# Shaping a nanobody against a bacterial DUF523 protein

The target, a bacterial DUF523 domain-containing protein: MARRSRRLILLAHCILNQNAVVQPLARAPAVLQGVVSACVEAGVGLLQLPCPEMVARGPERAQDDRRGYDNDAYRALCRNLLAPLVAQVRAYRDAGYEVVGLVGIGNSPSCGLDTTNEGGARPGRGVFMEELLALLPELEGRYLEVPRRYGQDPAVTAAFDVRLQSFCAKGDLP

The starting design, a 114-residue nanobody: QVQLVESGGGLVQVGGSLRLSCVVSGSIRTLGQMGWYRQAPGKRREMVADIFAVGITVYAGSVKGRFTISRDNAKKTSYLQMNNVKPEDTGVYYCRLIGRGDYWGQGTQVTVSS

Predicted structure:
Amino acid sequence: MARRSRRLILLAHCILNQNAVVQPLARAPAVLQGVVSACVEAGVGLLQLPCPEMVARGPERAQDDRRGYDNDAYRALCRNLLAPLVAQVRAYRDAGYEVVGLVGIGNSPSCGLDTTNEGGARPGRGVFMEELLALLPELEGRYLEVPRRYGQDPAVTAAFDVRLQSFCAKGDLP
Amino acid sequence: QVQLVESGGGLVQVGGSLRLSCVVSGSIRTLGQMGWYRQAPGKRREMVADIFAVGITVYAGSVKGRFTISRDNAKKTSYLQMNNVKPEDTGVYYCRLIGRGDYWGQGTQVTVSS
């Protein structure tokens, strides 16, 4: 059998680098180990997204919500950061690789997928993920988001890791 | 406290050039996103240009190709070079800093005369 799995997953930047998160919201010192382990064990390659907030405002930025990020300048930045990644994803798909899906960050103003922050937590999508799914609409419905208390609540953490392993499983192979 | 002070505004002829400067003073160790906004009388404040923390720039369509934003982090300064100015560029120009906080300058008037 070939060594390469030909399967990959897109991960929000901070899953692989917690140093990009605003300090009060970091959930681990370096990486979300459980998320990484689940993907690796399923034989899925990790494609890290850029962190648009860190690029825009730096690593020492204050916390903000969608009201601060939902503007034309930030959306243009998001599209610029996504262009080379989108080209890579399309090249993999054209070559017959499987893009399993996307993992976002619940309640994030940029990286939320079903939940975001705008004057508080609410249903909705982060600005960066809106731009990503406009460029890769085939990922709609093929995602999970790291829940709010991941890394703080052991039951929430374990349940998400199990969901992610199932999500990454090779269920579509003959 | 953090203060932003614009300078370089004034009267400029149509087709001329002007350079605005924004100096950040006070207790701030790192700069984040810096921007220039403008407001004409009776109009909403609008983005002119942004330079992000990593140096990527974005411009309003009305100024692209004519205006250039830049920054000098050592001097805690952002610049807006305005070339080939038009009457619609008249207004009060504000600098903005977004990082550990969200700060605005008091503004500098630019008036384009024919």

The site combined two helical stretches of the target, M54 to R57 and parts of D72 to L81, with loop residues G58, P59, R61 and N71. Numbering runs sequentially along each chain, without an antibody scheme. All structures and effects on binding described here came from computation, not experiment.

## CDR2 and the target helices

Trial 1 made A53Y in CDR2, where the alanine lay against target R57 and formed backbone hydrogen bonds with target V55 and A56. The result was a predicted gain, and the mutation was kept. Tyrosine preserved those contacts and reached target G58 and P59 too. Glycine and proline offer a good resting surface for a flat ring, which probably explained the benefit.

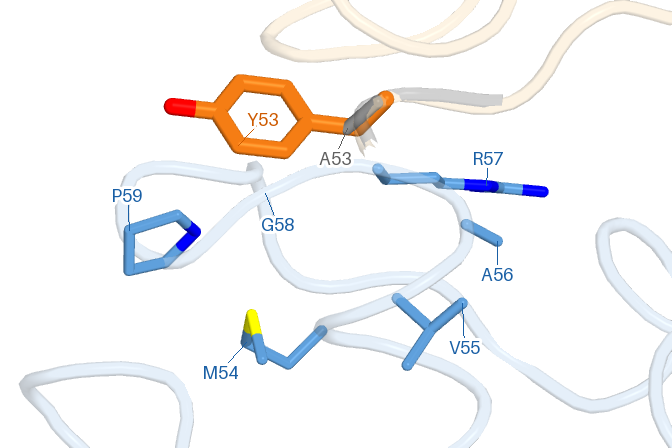
A53Y beside target residues M54 to P59, with the old side chain gray, the new one orange and the target blue. Only one of the repeated predictions is pictured each time, with dashes for its possible hydrogen bonds; a bond that most other predictions lack is treated as absent in the text.

Trial 2 paired R29S in CDR1 with V58D in CDR2. R29 had no stable target contact, while V58 packed against target A73 and A76. The calculation disfavored the pair, and it was dropped. S29 stayed unengaged, D58 only grazed the alanines, and framework residue M47 lost target A73. A charge on a nonpolar patch was a plausible cause, though neither mutation was tested alone.

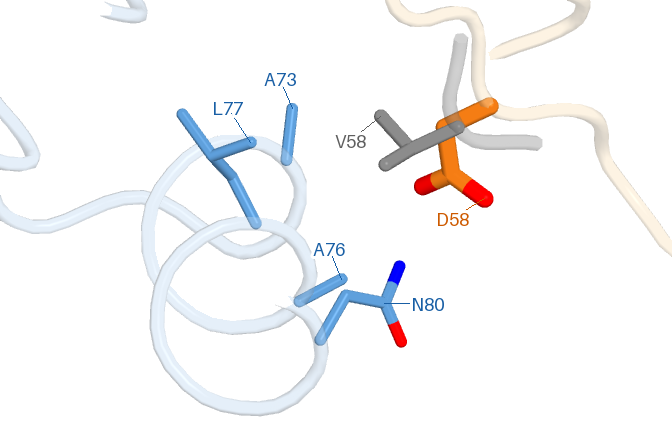
V58D with target A73, A76, L77 and N80.

In trial 3, V54T replaced a CDR2 valine that met target V55 through packing and a backbone hydrogen bond. Predicted binding was about the same, so valine stayed. The similarly shaped threonine kept both contacts and added a hydrogen bond to that residue's backbone, perhaps only repaying the cost of taking its hydroxyl out of water.

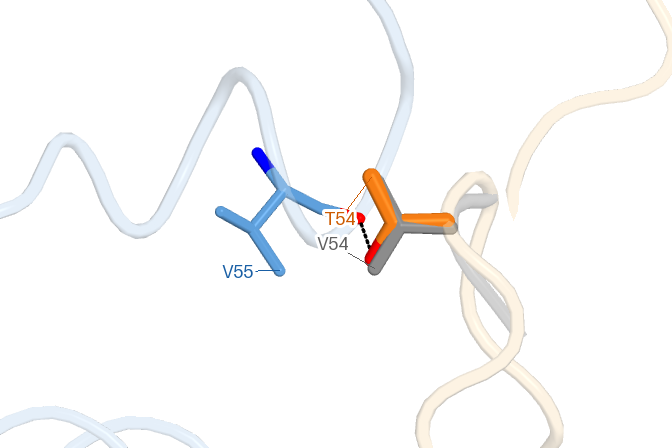
V54T next to target V55.

Trial 4 tried I56K at a CDR2 position resting on target L77. The calculation had no real preference, and isoleucine remained. Lysine packed against target L77 and L81 and hydrogen-bonded to N80, while the binder's M47 lost target A73. Its long carbon chain apparently stood in for isoleucine, with the other changes balancing out.

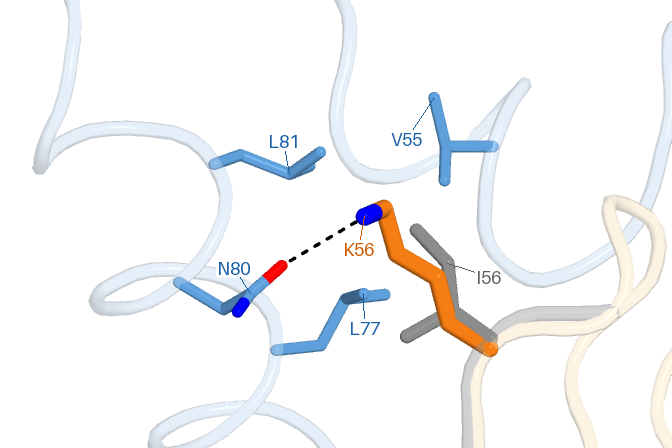
I56K among target V55, L77, N80 and L81.

## Around target R57

Trial 5 combined G32N in CDR1 with R100G in CDR3. G32 barely reached target A56 and R57, whereas R100 made a salt bridge and a hydrogen bond with target E60, the latter to its backbone. Together they gave a predicted gain, and both joined the best design so far. N32 packed against target R57 and hydrogen-bonded to its backbone, while G100 had no lasting contact. The asparagine may have outweighed the lost salt bridge, but the two effects were not separated.

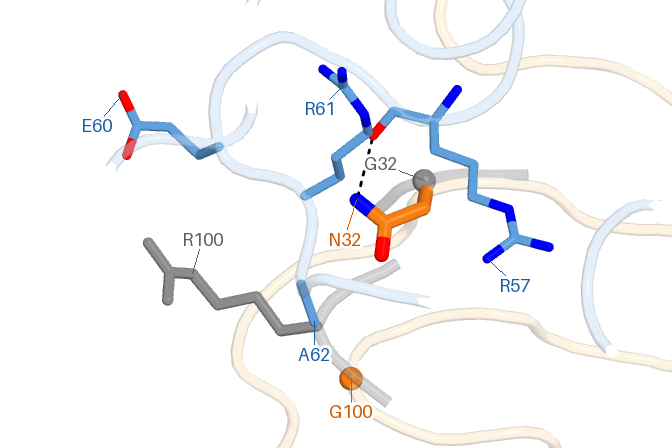
G32N and R100G with target R57, E60, R61 and A62.

Trial 6 applied Y53A, removing the ring that covered target R57, G58 and P59. This was disfavored by the calculation, so tyrosine stayed. Alanine kept only the backbone bond to target A56. The binder's N32 lost its hydrogen bond and V54 lost target V55, despite new contacts elsewhere with target A56, N71 and Y74. The ring seemed to help seat its neighbors.

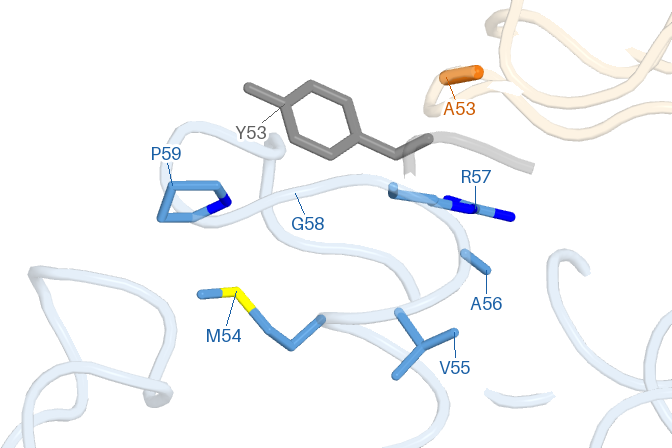
Y53A beside target residues M54 to P59.

Trial 7 made Q33T in CDR1, where glutamine only brushed target A56, R57 and A73. A large predicted loss followed, and the mutation was discarded. Threonine hydrogen-bonded to the backbone of target A56, but N32 lost its bond to target R57. A short, branched side chain may have disturbed the loop's fit.

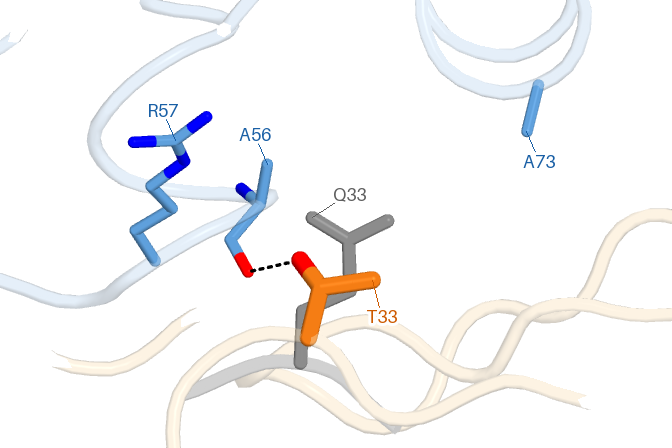
Q33T with target A56, R57 and A73.

In trial 8, Y53W put a larger ring where tyrosine lay over target R57 to P59. Predicted binding hardly changed, and tyrosine was retained. Tryptophan covered the same residues, though the backbone bond to target V55 disappeared. An aromatic face evidently mattered more than which ring supplied it.

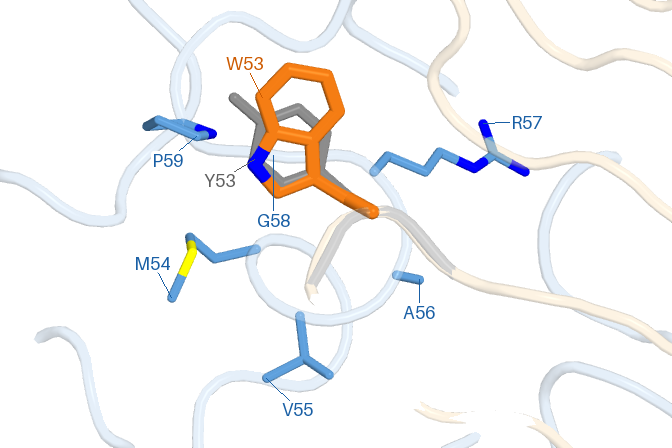
Y53W beside target residues M54 to P59.

Trial 9 joined V54L to I98D. V54 packed and hydrogen-bonded with target V55, and I98 in CDR3 leaned on target R57. The calculation strongly disfavored the combination, and neither was kept. L54 added packing on target M54, I56 reached target V55, and D98 formed a salt bridge with target R57, but N32 lost its hydrogen bond. Either mutation could have been responsible, and a new salt bridge clearly did not guarantee a predicted gain.

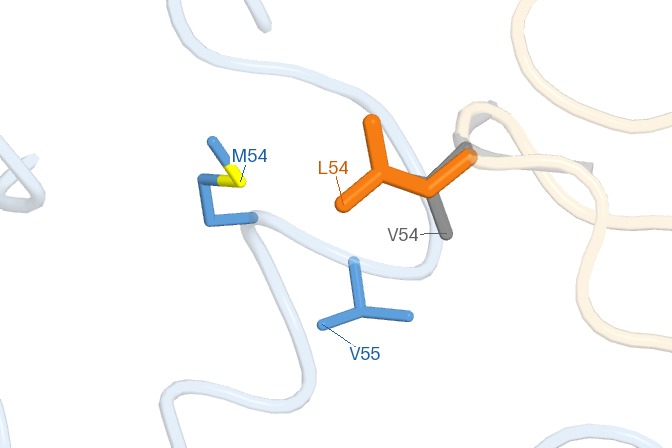
V54L with target M54 and V55.

Trial 10 changed that isoleucine alone, with I98W at its contact with target R57. The outcome was a predicted loss, so I98 stayed. Tryptophan packed on the same arginine, leaving the contacts no help in explaining the result.

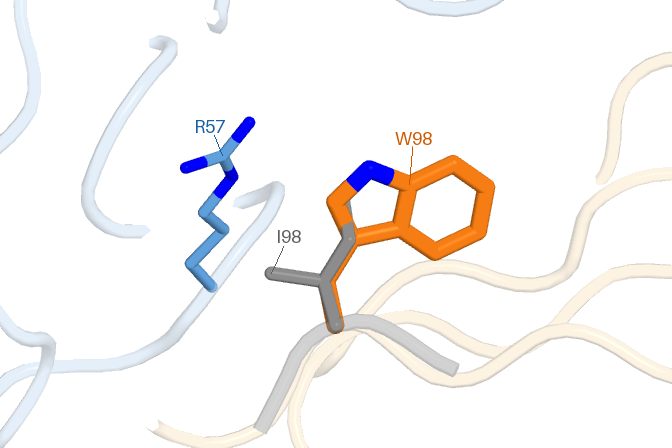
I98W next to target R57.

## Between the two helical stretches

Trial 11 made F52L in CDR2, where phenylalanine spanned target A56, A73 and L77. This brought a large predicted loss and was set aside. Leucine no longer reached target A73. The binder's M47 also lost that alanine, I56 lost target L77, and Y53 lost its backbone bond to target V55. The broad ring probably filled the space between the helices and supported the surrounding contacts.

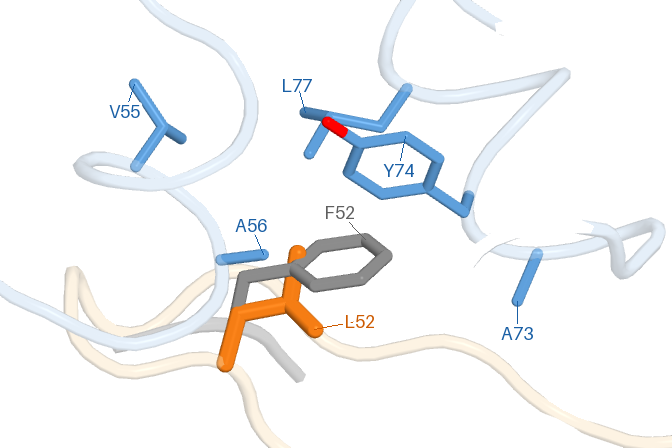
F52L among target V55, A56, A73, Y74 and L77.

In trial 12, Q33L replaced the glutamine lightly touching target A56, R57 and A73. It was heavily disfavored by the calculation and was not kept. The complex could not be placed with confidence, so no contacts could be read. Possibly a nonpolar side chain was a poor neighbor for the charged arginine.

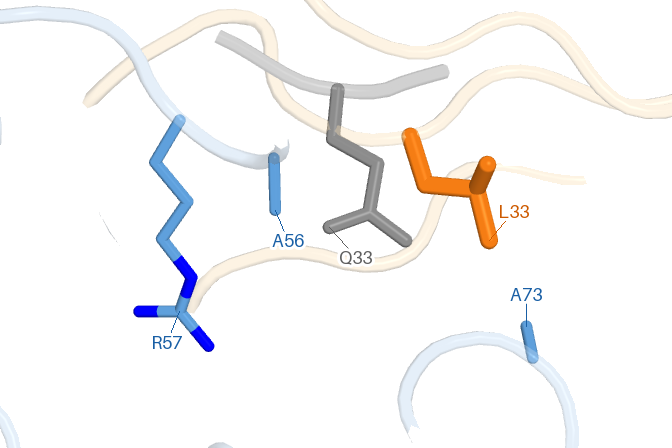
Q33L with target A56, R57 and A73.

Trial 13 tested Q33E at the same loosely engaged glutamine. The calculation favored it, making this the best design so far. Glutamate formed a salt bridge with target R57, although Y53 lost its backbone bond to target V55. Unlike threonine or leucine, it kept glutamine's shape, and it added a complementary charge, the likely source of the gain.

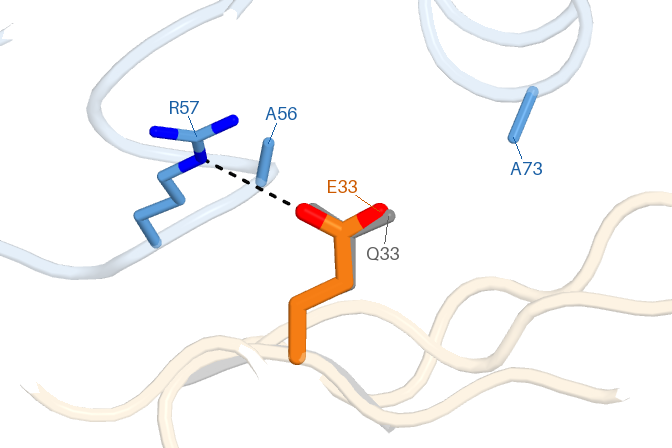
Q33E with target A56, R57 and A73.

## Along CDR2

Trial 14 made T57K at a binder position that scarcely touched target N80. The predicted effect was neutral, and threonine remained. Lysine made equally little contact, as might be expected at the rim of an interface.

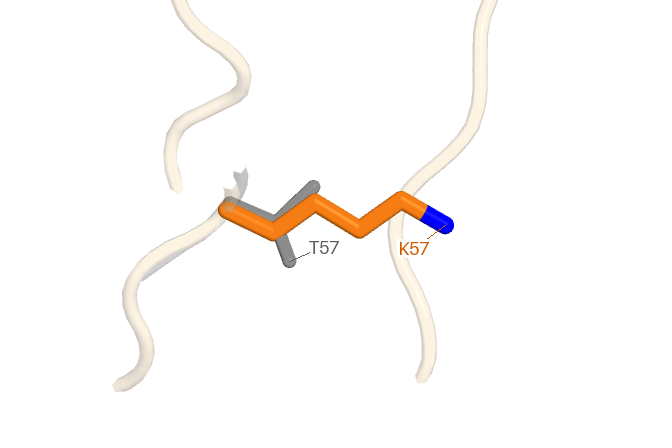
T57K, with no target residue near enough to be drawn.

Trial 15 repeated V54T, now alongside E33, at the valine contacting target V55. Again the calculation saw little difference, and valine stayed. Threonine added the same hydrogen bond to the target backbone, while I56 lost target L77. The position appeared to accept either small, branched side chain.

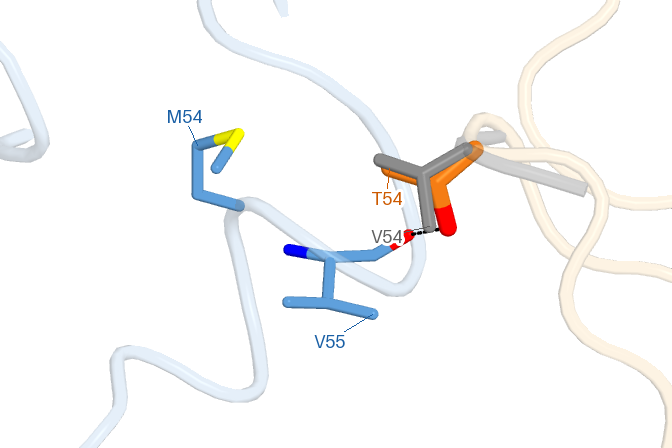
V54T with target M54 and V55.

Trial 16 revisited Y53A with E33 present, taking the ring off target R57 to P59. This time the predicted loss was large, and tyrosine was again retained. Alanine kept its contacts with target A56 and R57 but lost G58 and P59, and the salt bridge from E33 vanished. The ring may have helped hold the arginine where the glutamate could reach it.

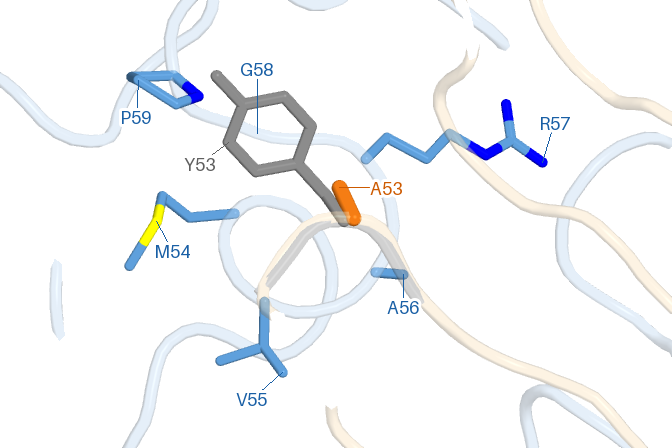
Y53A beside target residues M54 to P59.

Trial 17 combined Y53R, at the ring over target R57 to P59, with V58L, at the valine on target A73 and A76. The calculation strongly disfavored the pair, and it was dropped. The nanobody shifted: R53 missed target G58 and P59, and L58 sat on target A76 and L77. The binder's Y37 gained target D72 and F52 gained target Y74, but N32 lost its hydrogen bond and M47 lost target D72 and A73. Charge repulsion from target R57, leucine's extra bulk, or both could have been responsible.

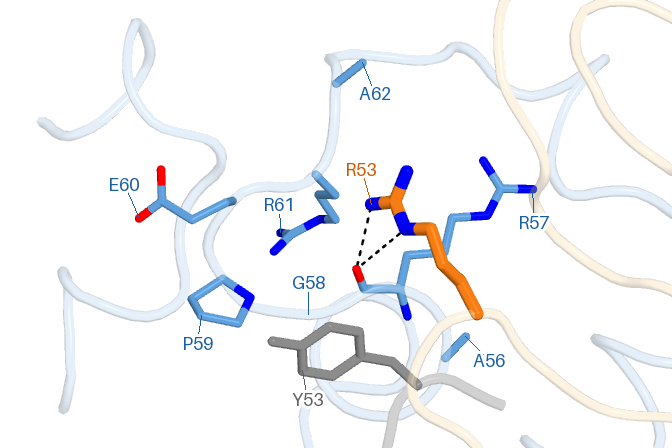
Y53R with target residues A56 to A62.

## What this target wants from a binder

The best design overall came from trial 13 and carried G32N, Q33E, A53Y and R100G. It showed a large predicted gain over the start, with a confidently modelled interface.

Its sequence: QVQLVESGGGLVQVGGSLRLSCVVSGSIRTLNEMGWYRQAPGKRREMVADIFYVGITVYAGSVKGRFTISRDNAKKTSYLQMNNVKPEDTGVYYCRLIGGGDYWGQGTQVTVSS

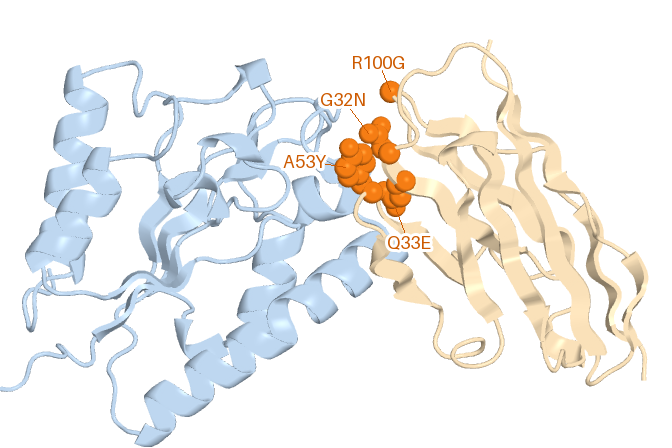
The final complex, with the target pale blue, the binder pale orange and side chains that differ from the start as orange spheres.

The predictions favored surrounding target R57 with complementary side chains: glutamate at binder position 33 for its charge, and tyrosine or tryptophan at 53 to extend over target G58 and P59. N32 bonded to the arginine's backbone, though it was only tested together with G100, and isoleucine at 98 was preferred to tryptophan.

On the helices, the calculation favored phenylalanine at binder position 52, flanked by packing from M47, D50 and V58 around target A73. Position 54 took valine or threonine while keeping its backbone bond to target V55, and positions 56 and 57 each tolerated lysine.

The predictions argued against shrinking the rings at 52 or 53, and against threonine or leucine at 33. Aspartate at 58 or 98, leucine at 54 or 58, and arginine at 53 appeared only in disfavored pairs, so they warrant more tentative caution. Added hydrogen bonds and salt bridges often brought no predicted gain, especially when established contacts were lost along the way.